# Editing an antibody Fv against a Sphingopyxis SH3b domain-containing protein

Target, the SH3b domain-containing protein from Sphingopyxis: MLSMTTALALAMQTAAVPAPPACPAGLAAGSARIWVYSAPSAGARKTAKLRPGSPLFICNANAGWLYVLYRDRRHSCPGTAAGLDLRYTSTCASGWLPRHRVAIVSR

Starting Fv, with heavy (H:) and light (L:) chains each numbered sequentially: VH: EVQLVESGGGLVQPGGSLRLSCAASGYSIYDNIQHWVRQAPGKGLEWVGMIMTKLNNTRFNPNFKDRFTISADTSKNTAYLQMNSLRAEDTAVYYCATDTKSTFALAYWGQGTLVTVSS VL: DIQMTQSPSSLSASVGDRVTITCKSSQSLYIVHLKKNALAWYQQKPGKAPKLLIYWASKLQSGVPSRFSGSGSGTDFTLTISSLQPEDFATYYCQQDHSVPHTFGQGTKVEIK

Backbone model:
Amino acid sequence: MLSMTTALALAMQTAAVPAPPACPAGLAAGSARIWVYSAPSAGARKTAKLRPGSPLFICNANAGWLYVLYRDRRHSCPGTAAGLDLRYTSTCASGWLPRHRVAIVSR
Amino acid sequence: EVQLVESGGGLVQPGGSLRLSCAASGYSIYDNIQHWVRQAPGKGLEWVGMIMTKLNNTRFNPNFKDRFTISADTSKNTAYLQMNSLRAEDTAVYYCATDTKSTFALAYWGQGTLVTVSS
Amino acid sequence: DIQMTQSPSSLSASVGDRVTITCKSSQSLYIVHLKKNALAWYQQKPGKAPKLLIYWASKLQSGVPSRFSGSGSGTDFTLTISSLQPEDFATYYCQQDHSVPHTFGQGTKVEIK
């Protein structure tokens, strides 16, 4: 008879990993390209520029800003409409966008 | 218990190819990320790449620029490193490694397999 | 790509000494959505695979003696051995897993006097 602690450890070693936390999927909103910022501030350094409709994954928030992970030429960022698995985030580009420039994809 | 066993190393001539295997037990490679790391004689550790097996998605150290590929066979719980166009500087011990506790660090390592590229 | 620089490259110390190894990254390793620094420390003895000591900069891996500790954030990190033991003779590596490619420091060889 396995203890609860032993059963959890065995499940993580020999069975499917429990559904990990995921960042919800979204899109870059609006009709113009939008800057990605290094911090949640309009005065922060601009680090990238996204096209409208670019897929992105919403991983944190600070006031009127969302922290997003996204795909670019150098970053595969393999998410789906269900979101991005947090274990894969090292493959992503990241930064801050104004909240109103992000549309949440809901399914 | 988690175990990783590499195999397939050996002597190969420059320009040749070699496929390494990493047989995993005690966890499912489908639900985890498999990494390859190498170490040239007397040198430090170098990350080669990884496979996010569930997504069949791979990433590589750009130093290997299309010469290496990583694949997996979940029915055998085994990951593979295919190495092509081998050069003398690819001589190293090759390790497979994984994180089965979501720490993102490499908690489990195989014993390594030696690849020697020499005329 | 994130460069990882360890210091010193090697050191000699006596059993019982406090040993400090530093690791500096060319970019911040702080992961906003995890609130963790993506920095790990490994120990490698000759002829053996590396062994994980510390993850998330400061978390001690299970089974690792409490004399090992990690600290730091952002770009500057430290591995400390509070009282060096004979079995701590090894090479130590830091590694970042913040961004692909995951890169290692060049290593620090610790020799026991």

All structures and outcomes here are computed predictions, not laboratory measurements.

## H:D31M

Problem: Is the H:D31M candidate a stronger or weaker binder than the starting design?

Solution: Neither, it is predicted to be about on par. H:Asp31 hydrogen-bonds to the target's Arg87 (target residues carry no prefix) through its backbone, which probably explains why methionine can do the same. Elsewhere, H:Lys54 no longer sits near the like-charged Arg87, and H:Arg59 loses its hydrogen bond to the Arg74 backbone. The starting design remains the current lead.

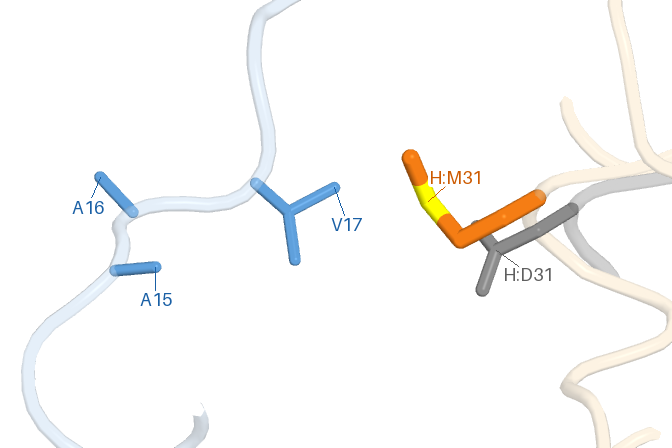
H:D31M, with the old side chain in gray, the new one in orange, and target residues Ala15, Ala16 and Val17 in blue. In every panel, a dashed line is a polar contact in that particular model; the discussion ignores those that don't recur across predictions.

## H:L55F and L:L34P

Problem: Consider H:L55F with L:L34P. Does the pair raise, lower, or preserve binding?

Solution: It lowers predicted binding sharply. In the current lead, H:Leu55 rests against Pro78 and Tyr88, while L:Leu34 grazes Leu86. The candidate has no reliable docked structure. A rigid ring may fit poorly, or proline may distort CDR-L1, but the effects cannot be separated here. Both edits are dropped.

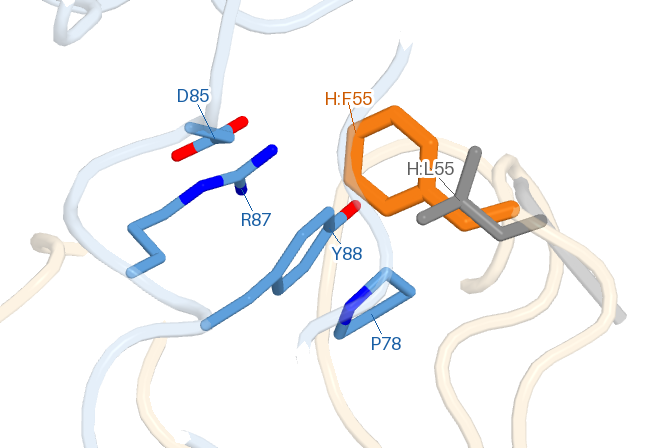
H:L55F laid onto the earlier pose, near Pro78, Asp85, Arg87 and Tyr88.

## H:F104W and L:V32I

Problem: Do H:F104W and L:V32I together hurt binding?

Solution: Yes, they are predicted to hurt it. H:Phe104 lies against Leu86 and Arg87, whereas tryptophan only brushes these residues, Thr89 and Ser90. L:His102 also loses its packing against Ser90. L:Ile32 keeps valine's contacts with Asn60, Tyr67 and Trp96, so the bulkier tryptophan is the likelier cause, though it is not tested alone. The current lead stays.

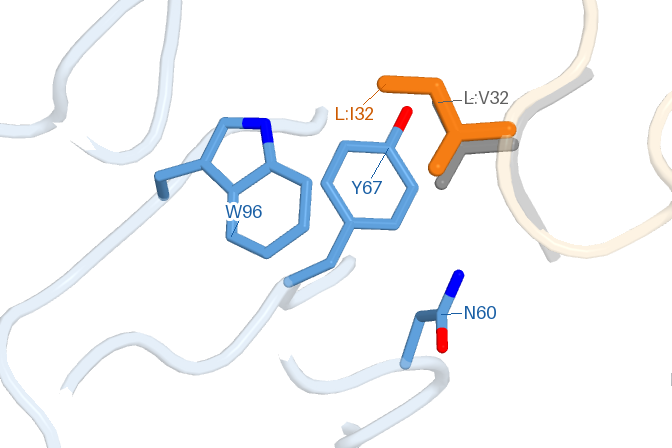
L:V32I beside Asn60, Tyr67 and Trp96.

## H:R59Y and L:D97E

Problem: How do H:R59Y and L:D97E change affinity for the target?

Solution: They probably leave predicted affinity unchanged. H:Tyr59 trades arginine's hydrogen bond to the Arg74 backbone for one to Ser76, and leans on Thr91. L:Glu97, like the aspartate, hardly reaches Ser90. H:Met52 gains contact with Pro78 while H:Phe104 loses Arg87, so gains and losses may cancel. Neither edit is kept.

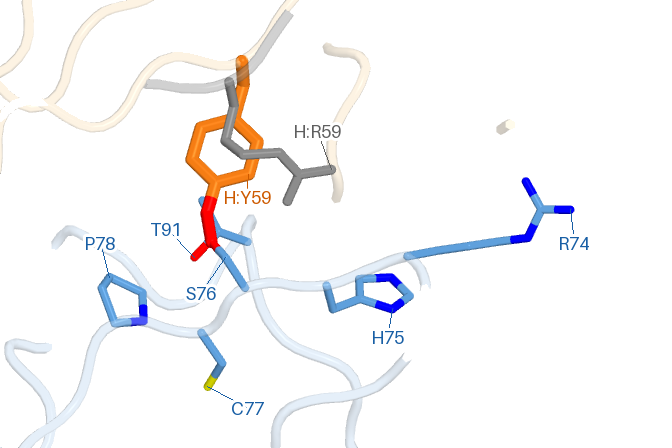
H:R59Y with target residues Arg74 through Pro78, and Thr91.

## H:F104I and L:H102N

Problem: What do H:F104I and L:H102N do to recognition of the target?

Solution: Predicted recognition suffers badly. The edits remove the phenyl ring that covers Leu86 and Arg87, along with the histidine that both hydrogen-bonds to Ser90 and presses against it. No convincing complex emerges. Smaller side chains may leave gaps at either site, and the pair is discarded.

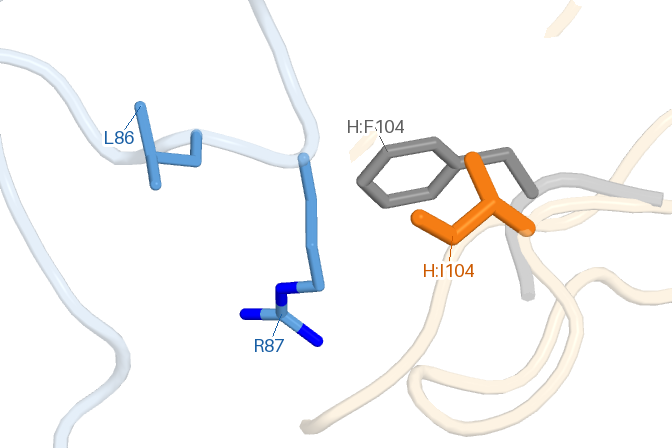
H:F104I overlaid on the earlier pose, beside Leu86 and Arg87.

## L:S99G

Problem: Does L:S99G make a stronger or weaker binder than the current lead?

Solution: Neither, the prediction is about the same. Serine and glycine both only skim Ser90, suggesting that the serine hydroxyl contributes little. H:Lys54 is no longer close to Arg87, without evident benefit. The edit is not carried forward.

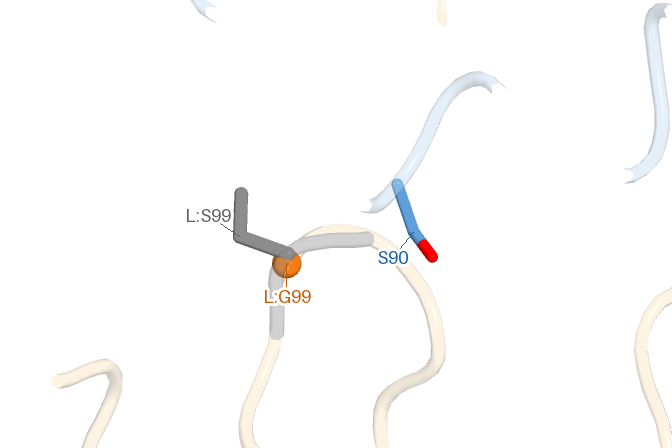
L:S99G next to Ser90.

## H:S102D and L:S99D

Problem: Consider H:S102D with L:S99D. Is binding raised, lowered, or preserved?

Solution: Predicted binding is raised. H:Ser102 grazes Arg87, but its replacement has no lasting target contact, and L:Asp99 still only brushes Ser90. The Fv shifts on the target: L:His33 gains Tyr67, L:Val32 loses Asn60, and H:Lys54 leaves Arg87.

These contacts do not clearly explain the gain. Added negative charge may suit a surface bearing Arg74 and Arg87, but neither edit can be credited alone. This candidate becomes the current lead.

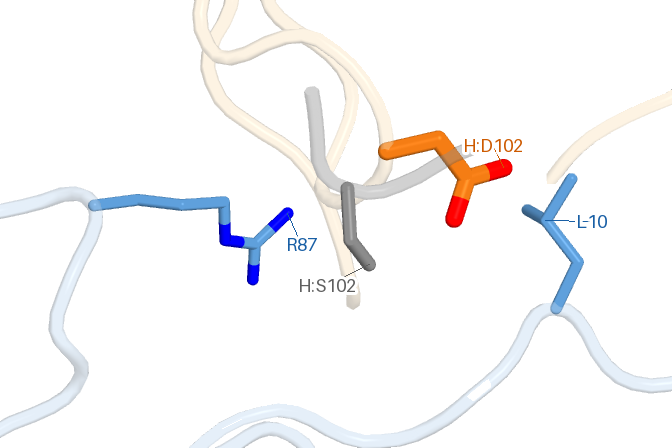
H:S102D with Leu10 and Arg87.

## H:I33W

Problem: Does H:I33W hurt binding?

Solution: Yes, severely, according to the prediction. H:Ile33 nestles against Arg87 and Tyr88, and with tryptophan there the Fv finds no dependable position on the target. The large indole probably overfills a space suited to a compact side chain. Isoleucine stays.

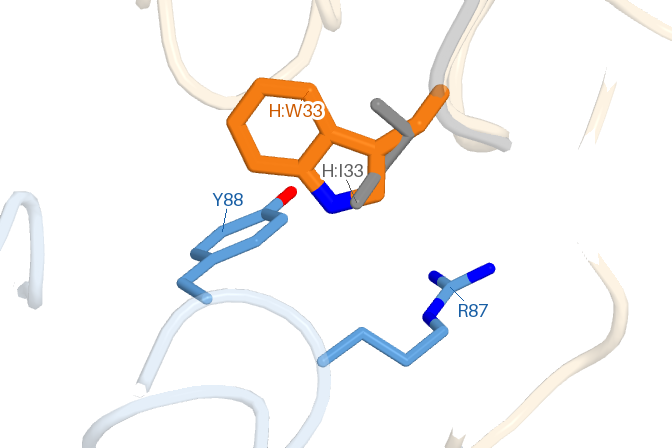
H:I33W superimposed on the earlier pose, with Arg87 and Tyr88.

## H:R59E

Problem: How does H:R59E change affinity?

Solution: It probably raises it, and the predicted gain is large. In the current lead, H:Arg59 only skims Arg74, His75, Ser76 and Thr91. Glutamate hydrogen-bonds to the backbone and side chain of Ser76 and rests on Thr91. Around it, H:Asn57 gains a hydrogen bond to Ser76, L:Asp1 forms a salt bridge with Arg74, and L:Val32 regains Asn60, although L:Val100 loses its packing on Ser90.

Tyrosine also reached Ser76 without a net gain, so the likely advantage is the carboxylate, which can accept backbone hydrogen bonds and suits the positive charge nearby. This is the new current lead.

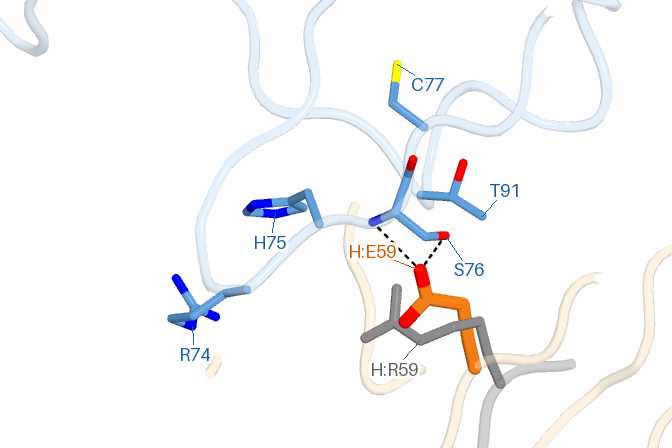
H:R59E with Arg74, His75, Ser76, Cys77 and Thr91.

## L:L34N

Problem: What does L:L34N do to recognition?

Solution: Predicted recognition suffers greatly. L:Leu34 now sits against the target's Leu86, and the asparagine candidate yields no trustworthy pose. A polar amide is probably a poor partner for that hydrophobic side chain. The earlier result with proline also fits a need for leucine, which is retained.

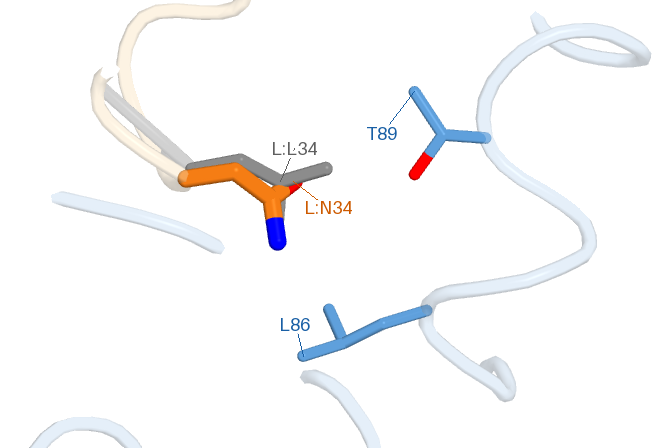
L:L34N placed on the earlier pose, near Leu86 and Thr89.

## H:I33S and H:K101A

Problem: Is the candidate with H:I33S and H:K101A stronger or weaker than the current lead?

Solution: Weaker, by prediction. H:Ser33 keeps contact with Tyr88 and adds a backbone hydrogen bond to it, but gives up isoleucine's contact with Arg87. H:Lys101 also lies along Arg87, which alanine scarcely reaches. Further off, H:Glu59 loses its bond to the Ser76 backbone, L:Ile31 leaves Thr89, and L:Leu34 leaves Leu86. Trimming both side chains plausibly loosens the whole interface, and neither edit is kept.

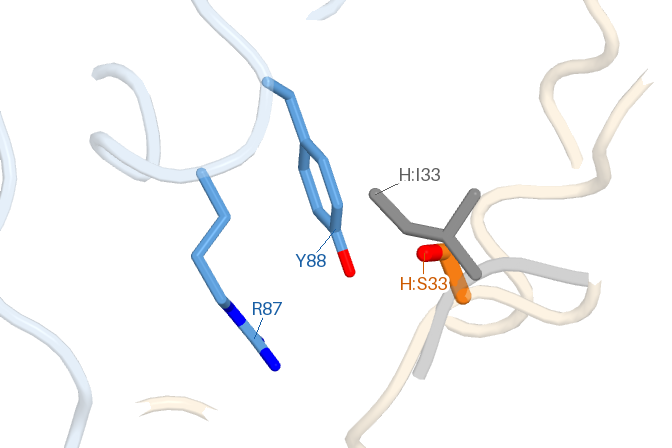
H:I33S beside Arg87 and Tyr88.

## H:L55Y, L:H98D and L:D99E

Problem: Consider H:L55Y, L:H98D and L:D99E together. Do they raise, lower, or preserve binding?

Solution: They lower predicted binding by a wide margin. H:Tyr55 adds Thr80 to leucine's partners, Pro78 and Tyr88, and L:Asp98 stays as marginal to Ser90 as the histidine. However, L:Asp99 hydrogen-bonds to His75 in the current lead, and the longer glutamate does not.

L:Val100 regains packing on Ser90, but the H:Glu59 bond to the Ser76 backbone, the L:Asp1 salt bridge and the L:Ile31 contact with Thr89 all disappear. No single edit can be blamed, though the placement of acidic groups seems to matter more than added charge. The current lead stands.

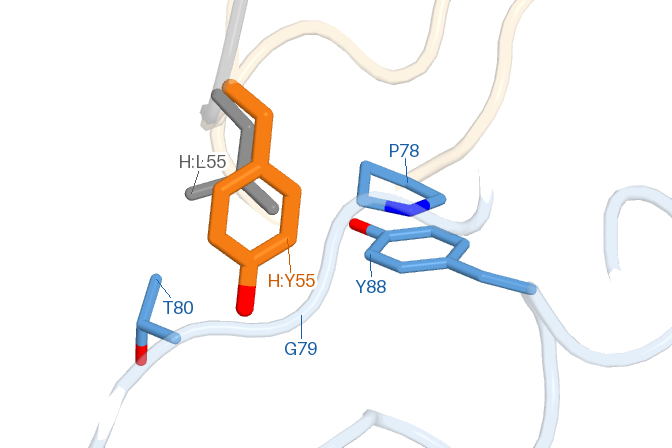
H:L55Y with Pro78, Gly79, Thr80 and Tyr88.

## H:L55F

Problem: Does H:L55F hurt binding on its own?

Solution: Yes, predicted binding falls. Phenylalanine meets Pro78 and Tyr88 just as leucine does, so the contacts do not explain the loss. A rigid ring may fit less comfortably, which would agree with both earlier candidates carrying an aromatic residue here. The edit is dropped.

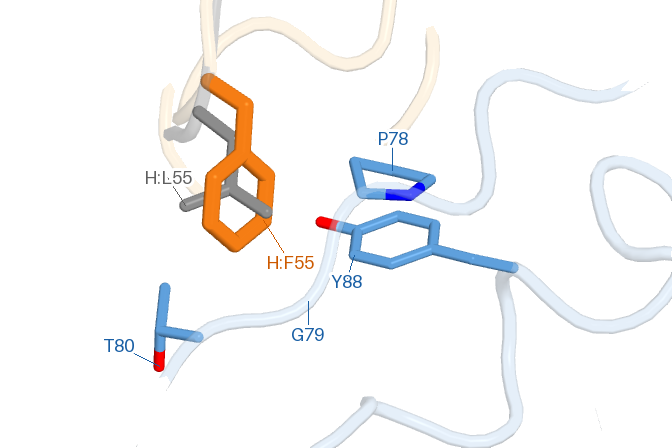
H:L55F near Pro78, Gly79, Thr80 and Tyr88.

## L:D99N

Problem: How does L:D99N change affinity?

Solution: It probably lowers predicted affinity. Asparagine keeps the hydrogen bond to His75 and adds one to the Cys92 backbone. Yet H:Lys101 loses Arg87, L:Ile31 loses Thr89, and L:Leu34 loses Leu86. Since the two side chains are similar in size, the negative charge may help seat the Fv, provided it has aspartate's short reach. Aspartate stays.

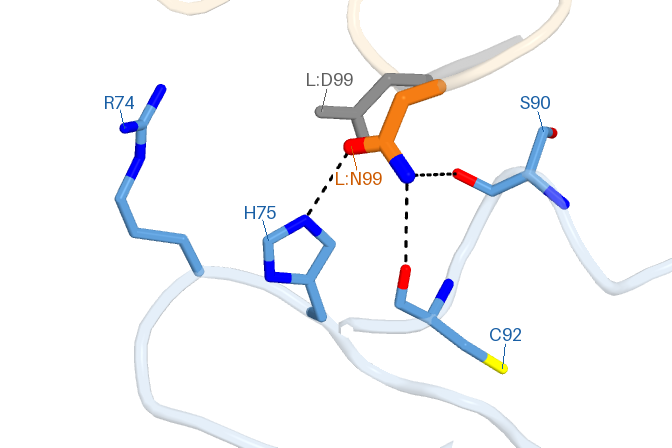
L:D99N with Arg74, His75, Ser90 and Cys92.

## H:L55M, H:N57T and L:V32I

Problem: What do H:L55M, H:N57T and L:V32I together do to recognition?

Solution: Predicted recognition improves. H:Met55 keeps Pro78 and Tyr88 and extends to Gly79 and Thr80. H:Thr57 stays on Pro78 but gives up asparagine's hydrogen bond to Ser76. L:Ile32 holds Tyr67 and Trp96 while losing Asn60, and H:Lys101 comes away from Arg87. Flexible methionine may follow the target loop better than leucine or a ring, but the gain belongs to the trio. All three edits are kept.

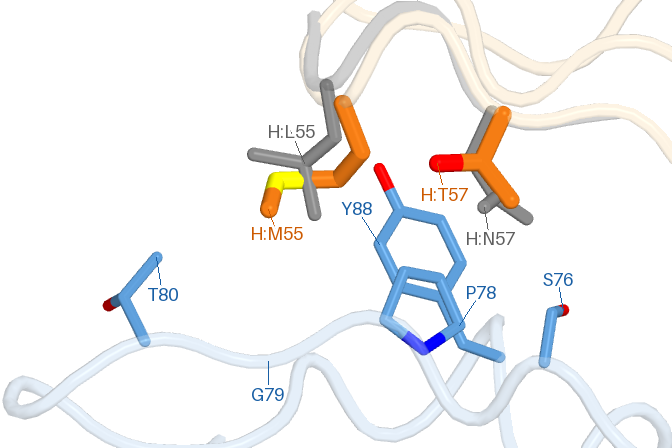
H:L55M and H:N57T with Ser76, Pro78, Gly79, Thr80 and Tyr88.

## What the target wants

The best design carries H:L55M, H:N57T, H:R59E, H:S102D, L:V32I and L:S99D. It is predicted to bind far better than the start, with a confidently modelled interface.

Its sequence: VH: EVQLVESGGGLVQPGGSLRLSCAASGYSIYDNIQHWVRQAPGKGLEWVGMIMTKMNTTEFNPNFKDRFTISADTSKNTAYLQMNSLRAEDTAVYYCATDTKDTFALAYWGQGTLVTVSS VL: DIQMTQSPSSLSASVGDRVTITCKSSQSLYIIHLKKNALAWYQQKPGKAPKLLIYWASKLQSGVPSRFSGSGSGTDFTLTISSLQPEDFATYYCQQDHDVPHTFGQGTKVEIK

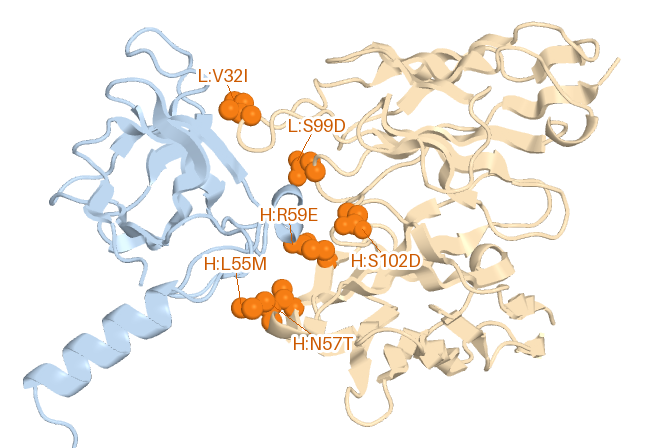
The final complex, with the target in pale blue, the binder in pale orange, and side chains that differ from the start as orange spheres.

Along the target's helical stretch from Leu86 to Thr91, the predictions favor snug hydrophobic partners: H:Ile33 on Arg87 and Tyr88, H:Phe104 on Leu86 and Arg87, and L:Leu34 on Leu86. L:His33, L:His102 and the L:Val100 backbone supply hydrogen bonds to Thr89 and Ser90, while L:Ile32 covers Tyr67 and Trp96 on the strands.

At the loop from Arg74 to Thr80, they favor well-placed acids, above all H:Glu59 at Ser76, supported by L:Asp99 at His75 and L:Asp1 at Arg74. Beside Pro78, they favor a flexible nonpolar side chain at H:55, with methionine tested only alongside H:Thr57 and L:Ile32.

They argue against tryptophan at H:33, aromatic rings at H:55, arginine at H:59, and asparagine at L:34 or L:99. On the weaker evidence of combined edits, they also discourage shrinking H:Ile33, replacing H:Phe104 or L:His102, and lengthening L:Asp99.